Designing a minibinder for a bacterial transposase IS200-like domain

One phenylalanine in the middle of a strand is the landmark of this site: in the starting complex, five separate side chains of the binder press against it. The target is a transposase IS200-like domain-containing protein from bacteria, and the binder is a 94-residue minibinder. Everything below, structures and binding effects alike, is computed, and nothing has been measured in a laboratory.

Target sequence: MIHAVWGTKSRHPYLTKEIRQGVISHIKENAQKKQIYIDTINGYTDHIHCLFGLNADISIAKTLQLIKGESAFWINQEKLTIPKFEWADEYFAASVSESQLNKVRAYILNQEEHHKKISFASEYENFIKKYNFTNHG
Starting binder sequence: DEDDDDEDFELRFDAERNDRRFVIILFLNPDRRLEIRDADDDDDEVLLSFPFEIDGDNLTFTFPNGRKVTVSPDDLFDFLFDLFFIFAEALERR

Predicted starting complex, target first:
Amino acid sequence: MIHAVWGTKSRHPYLTKEIRQGVISHIKENAQKKQIYIDTINGYTDHIHCLFGLNADISIAKTLQLIKGESAFWINQEKLTIPKFEWADEYFAASVSESQLNKVRAYILNQEEHHKKISFASEYENFIKKYNFTNHG
Amino acid sequence: DEDDDDEDFELRFDAERNDRRFVIILFLNPDRRLEIRDADDDDDEVLLSFPFEIDGDNLTFTFPNGRKVTVSPDDLFDFLFDLFFIFAEALERR
Repeated sequence: MIHAVWGTKSRHPYLTKEIRQGVISHIKENAQKKQIYIDTINGYTDHIHCLFGLNADISIAKTLQLIKGESAFWINQEKLTIPKFEWADEYFAASVSESQLNKVRAYILNQEEHHKKISFASEYENFIKKYNFTNHG
Repeated sequence: DEDDDDEDFELRFDAERNDRRFVIILFLNPDRRLEIRDADDDDDEVLLSFPFEIDGDNLTFTFPNGRKVTVSPDDLFDFLFDLFFIFAEALERR
């Protein structure tokens, strides 16, 4: 099982309470049609958490490309957001062992509660922008 | 006298941006630190690093500017995602 997280472009809070469950439901339905097994999915205003089974012939990146591309198209066709909706390019993923599945499921389902408590972005945005990243010599 | 005397364990997380792969590693022993590395580089270049401490169940990270952030286990995944998102944006803005 893979636990993946991806966000909206520029962390815009596109996923309001009004549309979020509809978007999540659409993602689940489309994934089923593509034979992608989603165990648990939930989100917040600017990101989605998804626990899914990785098929042997498809990469994590390809799996997420299929989900993100179709859902962004659908959101825009339905005009659910202003401005036009986009997902960010990046994702974050980790393998989940059998012993940790229940903990990860609970974590995903409790997203609303987590984000009421935490605002890390502004705290390290200033630090990260000043950190000397080297792409390569 | 257990074989699990090994205190050199780590947590690894995969990340990707624009077909470029990264790994985020939380080293738990002996030096507790977070690293973001280029996963496509044969040398595993370390792109970002800062230490953390374990305080009860929580992790307290120290950024290079001396600022500390304390993260519960329940918030760790979101913390790592937020950190990676900010890192990836900063990398692109260069």

That phenylalanine is the target's F92. In the starting model it meets the binder's F13 and I24 from two strands, and F77, L80 and F81 from the long second helix. Next to it on the target lie E90, which is acidic, and Y91. Nearby R11 supplies a positive charge. Farther along, the target offers a greasy, aromatic surface made of F120, Y124, F127, I128 and F133, which the binder covers with L48, F63, F79, L83, I86 and F87. The first strand of the binder also pairs with the target through backbone hydrogen bonds, D14 to A93 and E16 to Y91. Each mutant below starts from the current lead, which at first is the starting design.

Our model estimates that E45R + D75E leaves binding about the same, so the current lead stays. E45 sits in a loop, only marginally near the target's T134, N135 and H136. D75, early in the second helix, hydrogen-bonds to H114 and touches I118. Neither new residue holds a steady contact, though the binder's R67 now reaches E123 while L48 loses Y131. Perhaps the D75 contacts are worth little here, but the paired mutation could be masking a cost.

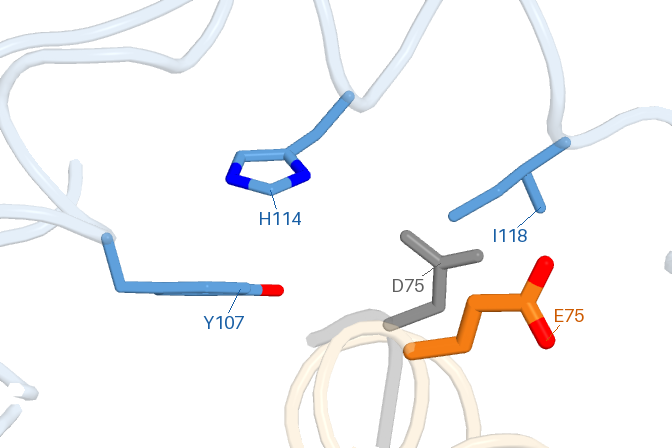
Close-up of D75E, with the old side chain in gray, the new one in orange and the target's Y107, H114 and I118 in blue. Dashes in these pictures mark polar contacts in a single prediction; only those that persist from model to model count as bonds in the text.

Flagging D75N + F77L — probably looser than the current lead, which is kept. D75 makes the H114 and I118 contacts just described. F77, also on the second helix, fills a pocket formed by H3, V5, F92, A94 and Y107. The mutant's docking is not predicted reliably, so its new contacts can't be read. One possible reason is that leucine lacks the aromatic ring that F77 offers F92 and Y107.

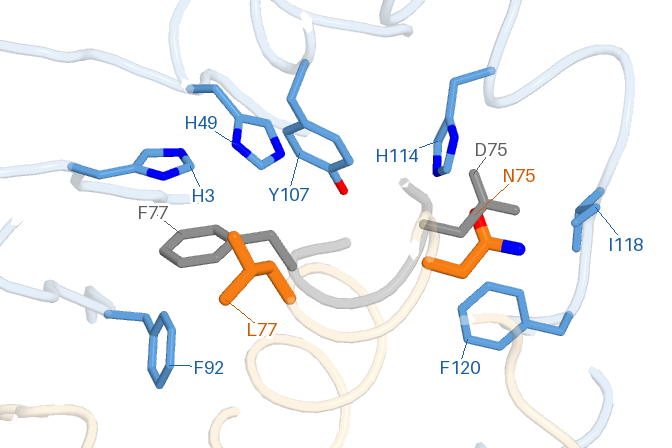
Close-up of F77L and D75N beside the target's H3, H49, F92, Y107 and H114.

My guess is that D78E + F87Y weakens binding, and the current lead remains. D78, on the face of the second helix, hydrogen-bonds to H49 and Y107; F87, near the helix's far end, rests on F133. Again the model gives no dependable placement for the mutant. Glutamate keeps the charge of aspartate but is longer, which may not suit the spot by H49 and Y107. The share due to F87Y is unknown.

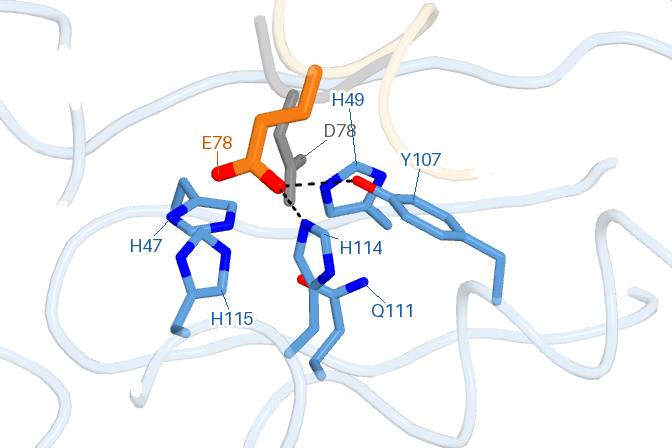
Close-up of D78E beside the target's H47, H49, Y107 and H114.

Computed for N18K + F81Y: much tighter binding to the target. This mutant becomes the current lead. N18, in the loop after the first strand, lies only near D89; K18 packs against D89 and forms a backbone-to-backbone hydrogen bond with it. F81 already touches V5, W6 and F92. Y81 keeps all three, adds R11 and E90, and hydrogen-bonds to E90 and to the backbone of G7. Tyrosine probably suits this place because it joins an aromatic ring to a polar group, although the two mutations are not separated.

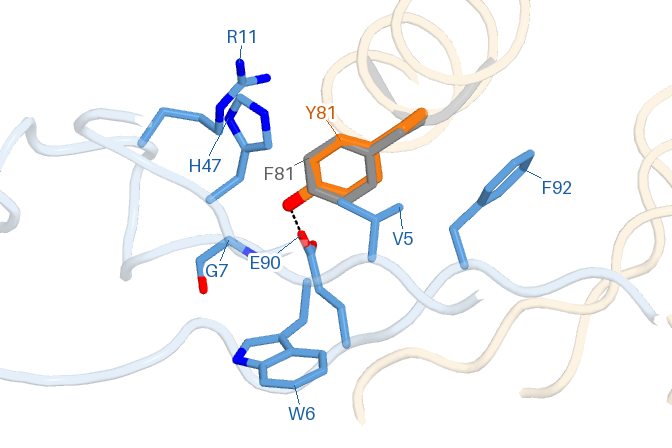
Close-up of F81Y beside the target's V5, W6, G7, R11, E90 and F92.

The sequence containing E16I + V71I is predicted to bind the target far more loosely, so it is dropped. E16 on the first strand packs on Y91 and bonds to it both through the backbone and by a further hydrogen bond. I16 keeps the packing and the backbone bond but loses the other, plausibly because its side chain is nonpolar. V71 has no steady target contact before or after. Elsewhere, K18 loses its backbone bond to D89, and Y81 its hydrogen bond to E90.

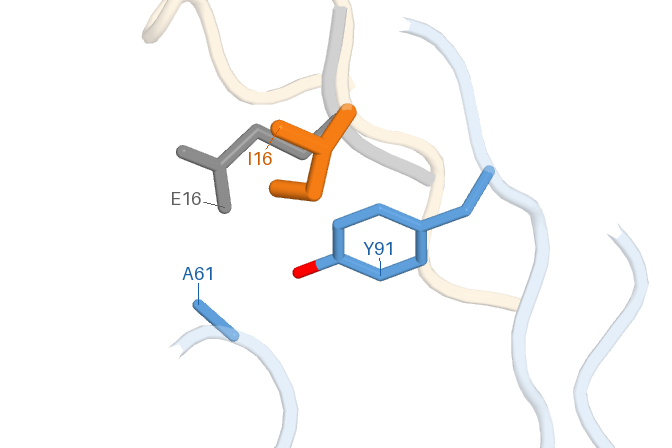
Close-up of E16I beside the target's A61 and Y91.

Introducing D75F + Y81F is expected to lower binding to the target greatly, and the current lead stands. F75 gains contact with H114 and I118, where D75 was only marginally close. F81 still covers V5, W6 and F92, but gives up R11, E90 and both hydrogen bonds. The likely reason is the missing polar group of tyrosine, although D75F changes at the same time and could share the cost.

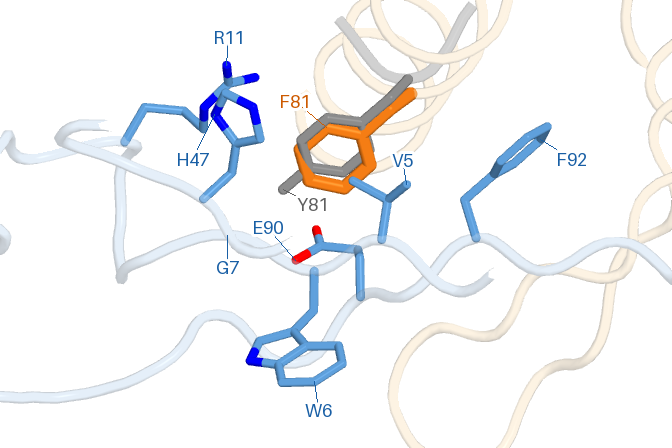
Close-up of Y81F beside the target's V5, W6, G7, R11, E90 and F92.

Our model estimates that F79V + F87A greatly diminishes binding, so the current lead is unchanged. F79 lies on the second helix against F120 and Y124; V79 holds only F120. F87 rests on F133, and A87 touches nothing steadily. The neighboring A90 and R94 lose F133 as well, while F63 gains F120. Smaller side chains probably cover this aromatic surface less well, and which of the two matters more stays open.

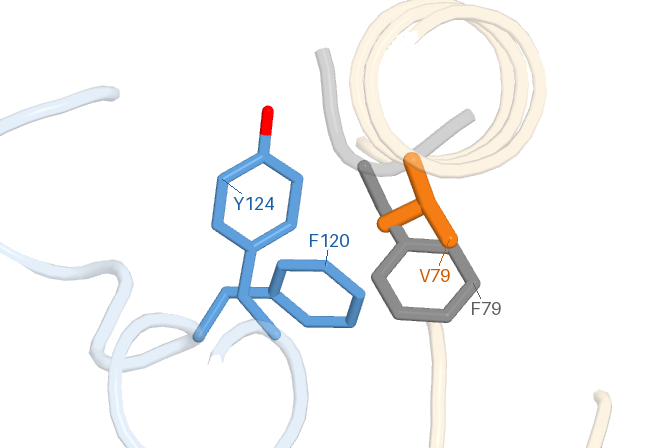
Close-up of F79V beside the target's F120 and Y124.

Flagging R17N + D74N + F79E + R93E — probably far looser than the current lead, which is retained. R17, on the first strand, forms a salt bridge with E90, and F79 covers F120 and Y124. D74 and R93 lie at the margins, near Y107 and H114 and near K129 respectively. The mutant's docking is uncertain. A charged glutamate facing two aromatic rings is a plausible problem, but four mutations arrive together and none can be singled out.

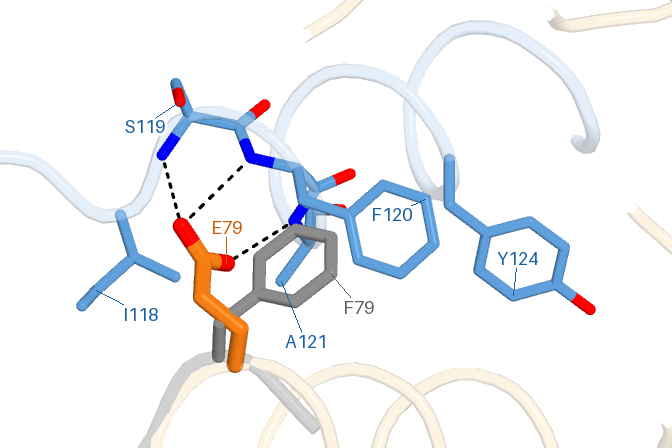
Close-up of F79E beside the target's I118, F120 and Y124.

My guess is that I24F + F85R strengthens binding considerably, and this mutant becomes the current lead. I24, on the second strand, packs on F92, and F24 does the same with an aromatic ring. F85, on the helix, touches R11; R85 touches both R11 and E90. Its positive charge sits near that of R11, yet it may be offset by the negative E90. D82 loses its salt bridge with R11, so the contact list alone does not account for the size of the predicted gain.

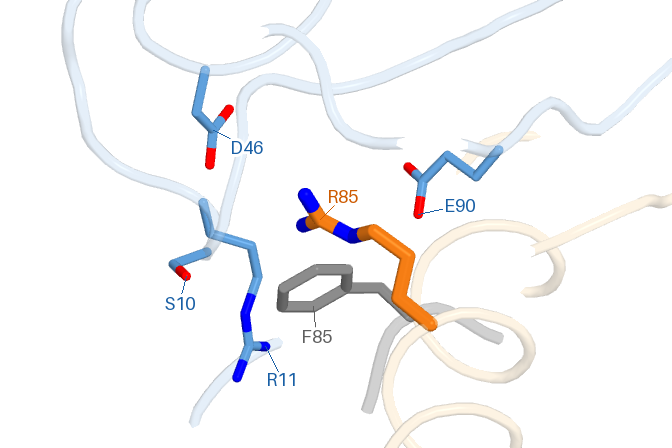
Close-up of F85R beside the target's S10, R11, D46 and E90.

Computed for D1L + V71E: practically unaltered binding to the target, so the current lead stays. D1, at the very start of the chain, and V71, on the sixth strand, have no steady target contact, and neither do their replacements. F50 gains F127, with little apparent effect. Positions this far from the partner probably have little direct say in binding, even when their chemistry changes sharply.

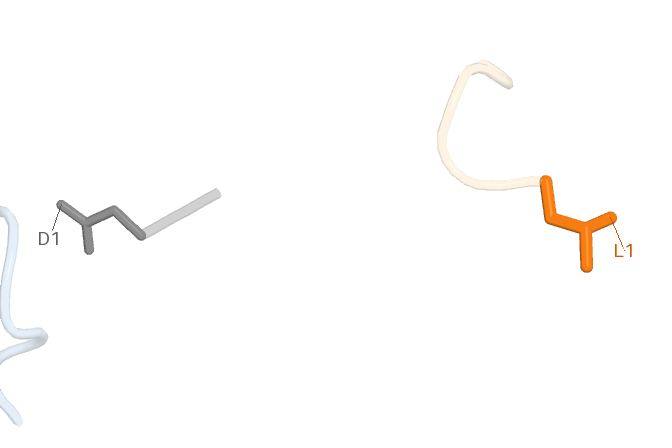
Close-up of D1L, with the old binder laid onto the new pose and no target residue close enough to be drawn.

The sequence containing F13L + R17I + D82L + E89M is predicted to bind the target far more loosely, and is set aside. F13 packs on F92 and A94, R17 pairs with E90, and E89, near the end of the helix, forms a salt bridge with R11. D82 has no steady contact. The new placement is unreliable. Isoleucine and methionine carry no charge, so the loss of both salt bridges is a reasonable suspect, though not an isolated one.

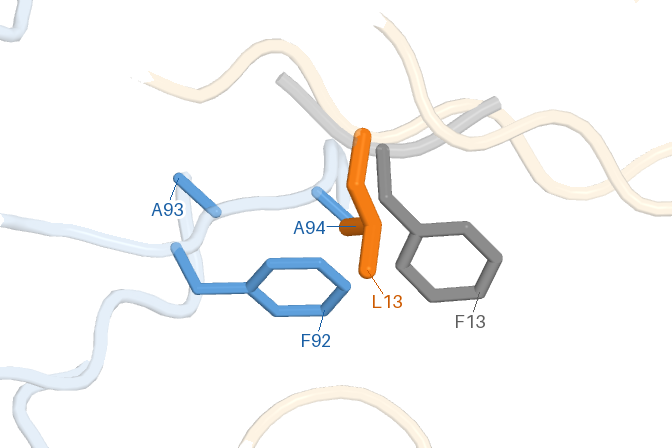
Close-up of F13L, with the variant laid onto the earlier design's pose, beside the target's F92, A93 and A94.

Introducing P73M + Y81S is expected to lower binding to the target, so the current lead holds. P73, at the start of the helix, has no steady contact in either form. Y81 touches V5, W6, E90 and F92 and hydrogen-bonds to E90 and the backbone of G7; S81 retains only F92. Serine is polar but small and has no ring, which probably explains the lost contacts. E89 also ends up near the like-charged E125.

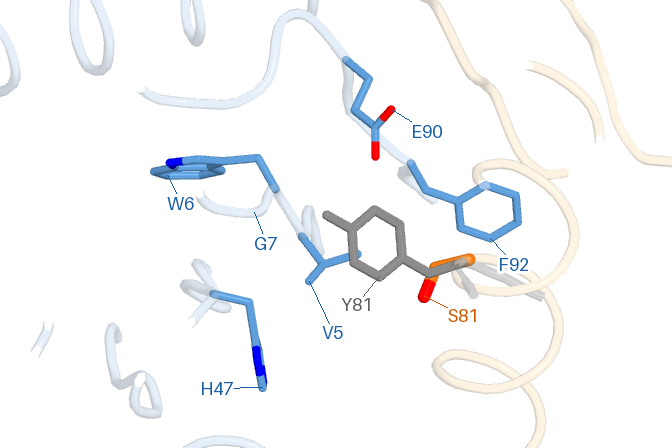
Close-up of Y81S beside the target's V5, W6, G7, E90 and F92.

Our model estimates that L48V + F84I greatly diminishes binding, and the current lead is kept. L48, on the fourth strand, packs on Y131 and F133, while F84, on the helix, packs on F92. No trustworthy pose emerges for the mutant. Both replacements stay greasy, so greasiness alone does not seem to be enough; lost size or lost aromatic character may matter, but the two mutations cannot be told apart.

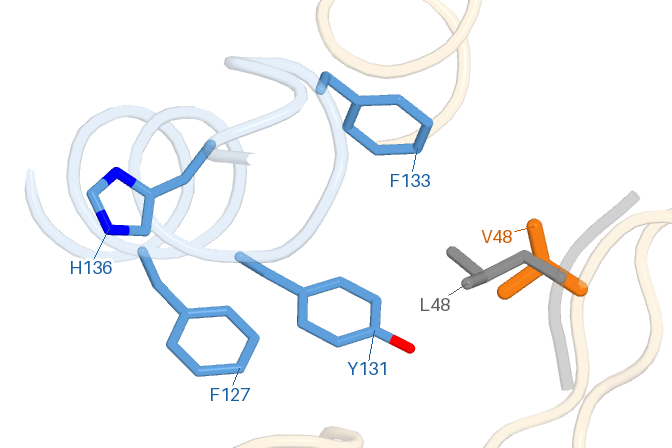
Close-up of L48V beside the target's F127, Y131 and F133.

Flagging E7K + Y81R + F84Y + E89Y — probably far looser than the current lead, which stays. E7 has no steady target contact. The other three do: Y81 with its ring contacts and two hydrogen bonds, F84 against F92, and E89 in its salt bridge with R11. The mutant's docking cannot be trusted in detail. Tyrosine at 89 has no negative charge to offer R11, which may contribute, alongside any effect of the other changes.

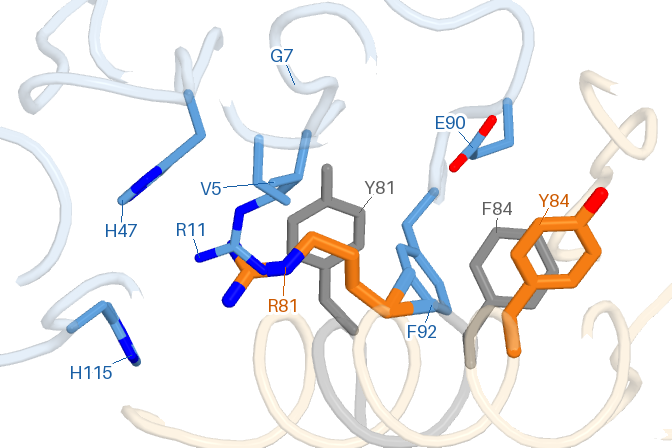
Close-up of Y81R and F84Y beside the target's V5, G7, R11, E90 and F92.

My guess is that A15E + R20Q weakens binding severely, so the current lead is unchanged. A15, on the first strand, is a small residue packed on F92. R20, on the second strand, has no steady contact with the target. The mutant has no dependable pose. A larger, charged glutamate is probably a poor match for F92, though R20Q has not been tested apart from it.

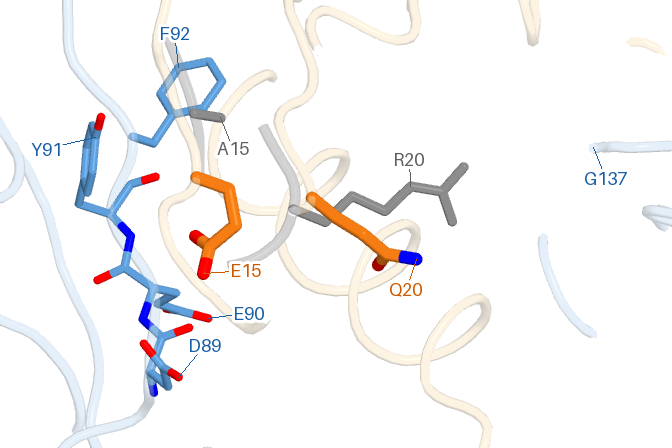
Close-up of A15E and R20Q, with the variant laid onto the earlier design's pose, beside the target's D89, E90, Y91 and F92.

Computed for P64S + D82I + R85I + R94Q: tighter binding to the target. This mutant becomes the current lead. In a loop, P64 touches F127 and Y131, whereas S64 hydrogen-bonds to Y131. I82, like D82, has no steady contact. I85 keeps E90 but leaves R11, and Q94, at the chain's end, trades F133 for T134. N65 also gains Y131, and R67 gains F127. Removing the like charge beside R11 may help, but the credit belongs to the group.

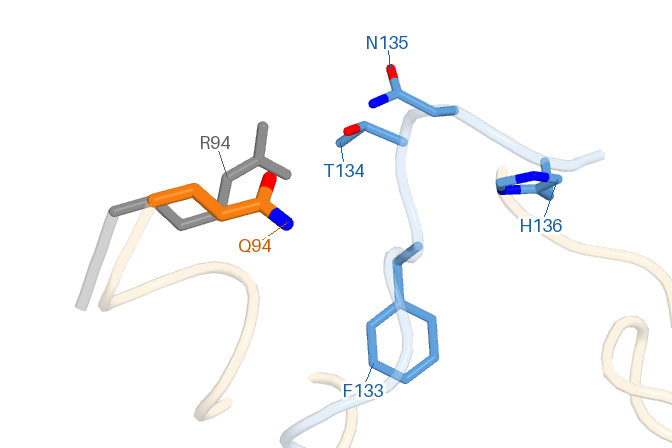
Close-up of R94Q beside the target's F133, T134, N135 and H136.

The sequence containing R12Y + E16D + F77Y + D78S is predicted to bind the target far more loosely, and goes no further. R12 lies only near A93 and A94. E16 bonds to and packs on Y91, F77 fills its pocket by H3, V5, H49 and F92, and D78 hydrogen-bonds to H49 and Y107. The new pose is unreliable. Tyrosine's extra polar group may be unwelcome in the F77 pocket, but three other changes accompany it.

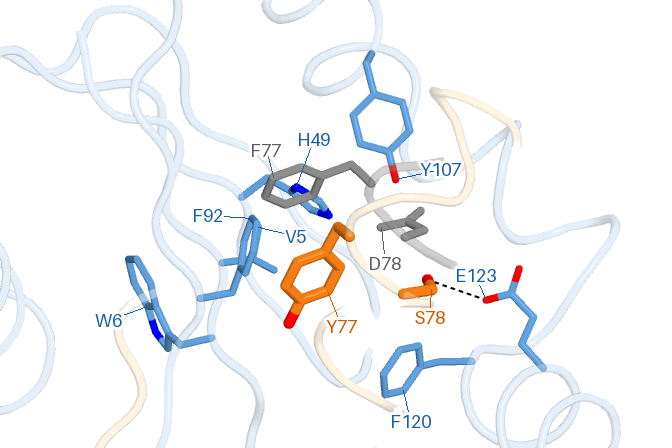
Close-up of F77Y and D78S beside the target's V5, H49, F92, Y107 and F120.

Introducing D74E + D78M is expected to raise binding to the target, and this mutant becomes the current lead. D74 and E74 both stay at the margin, near Y107. M78 gives up the hydrogen bonds to H49 and Y107 and packs instead on H47 and F120. F77 gains A4 and A93, while S64 loses its hydrogen bond to Y131 and N65 its contact there. Methionine's long, nonpolar side chain plausibly suits F120 better than a charged aspartate does.

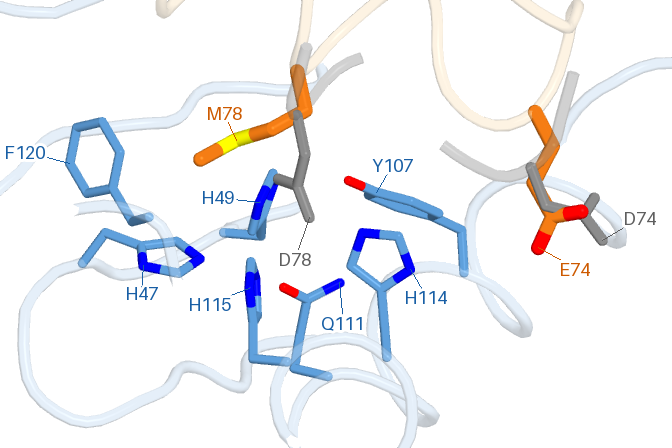
Close-up of D78M and D74E beside the target's H47, H49, Y107, H114 and F120.

Our model estimates that F13Y + A15I + F84V + E89M greatly diminishes binding, and the current lead stays. F13, A15 and F84 all pack on F92, while E89 holds R11 by a salt bridge and Y124 by a hydrogen bond. The mutant's docking is not dependable. Uncharged methionine cannot keep that salt bridge, one likely cost among several possible ones.

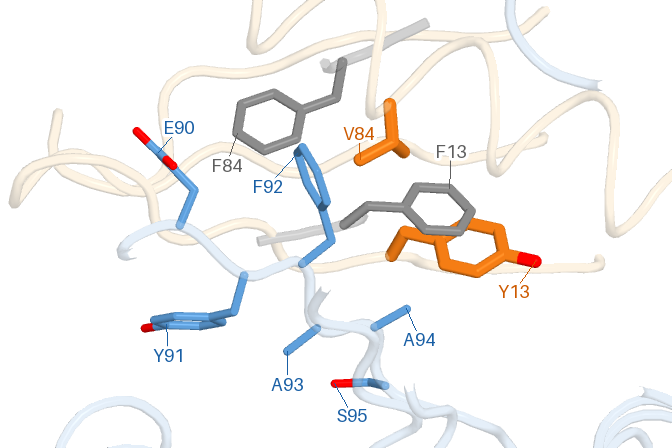
Close-up of F13Y and F84V beside the target's E90, F92, A93 and A94.

The best design overall is therefore the one carrying D74E + D78M on top of the earlier accepted changes. Relative to the start it carries N18K, I24F, P64S, D74E, D78M, F81Y, D82I, F85I and R94Q, and its predicted binding is far stronger.

Final binder sequence: DEDDDDEDFELRFDAERKDRRFVFILFLNPDRRLEIRDADDDDDEVLLSFPFEIDGDNLTFTFSNGRKVTVSPEDLFMFLYILFIIFAEALERQ

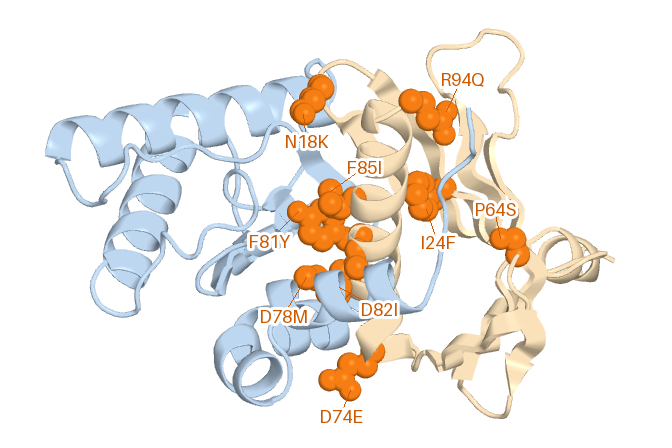
The whole final complex, with the target in pale blue, the binder in pale orange and the side chains that differ from the start as orange spheres.

What does this target want from a binder? Every mutant combines at least two mutations, so these are tendencies that the predictions favor, not proven rules. Around F92, they favor a tight cluster: F13, F24, F77, L80 and F84, with small A15 among them. Leucine or tyrosine at 13 and 77, glutamate or isoleucine at 15, and isoleucine, tyrosine or valine at 84 all appear only in weaker-ranked mutants.

Position 81 has the most consistent story. Tyrosine arrives with a large predicted gain, and phenylalanine, serine and arginine all arrive with losses. It seems to call for a ring and a polar group together, to meet V5, W6 and F92 while bonding to E90 and the backbone of G7.

Charges appear to pay where they find a partner: R17 with E90, and E89 with R11. Uncharged replacements at either position occur only in weaker mutants. E16, which pairs with Y91 through its backbone, is also best left alone on this evidence.

Over the target's F120, Y124 and F127, the predictions favor nonpolar side chains: F79, M78, and I82, which contacts F120, E123 and F127 in the final model. Valine or glutamate at 79 coincides with large losses. Position 82 keeps some doubt, since leucine there appears in a failing group. Position 85 is more forgiving, as both arginine and isoleucine appear in improved designs.

The things to avoid, then, are placing charge against the aromatic surface, trimming its large partners, and giving up the paired charges at R17 and E89. Residues without steady target contact, such as D1, are the safer places to vary.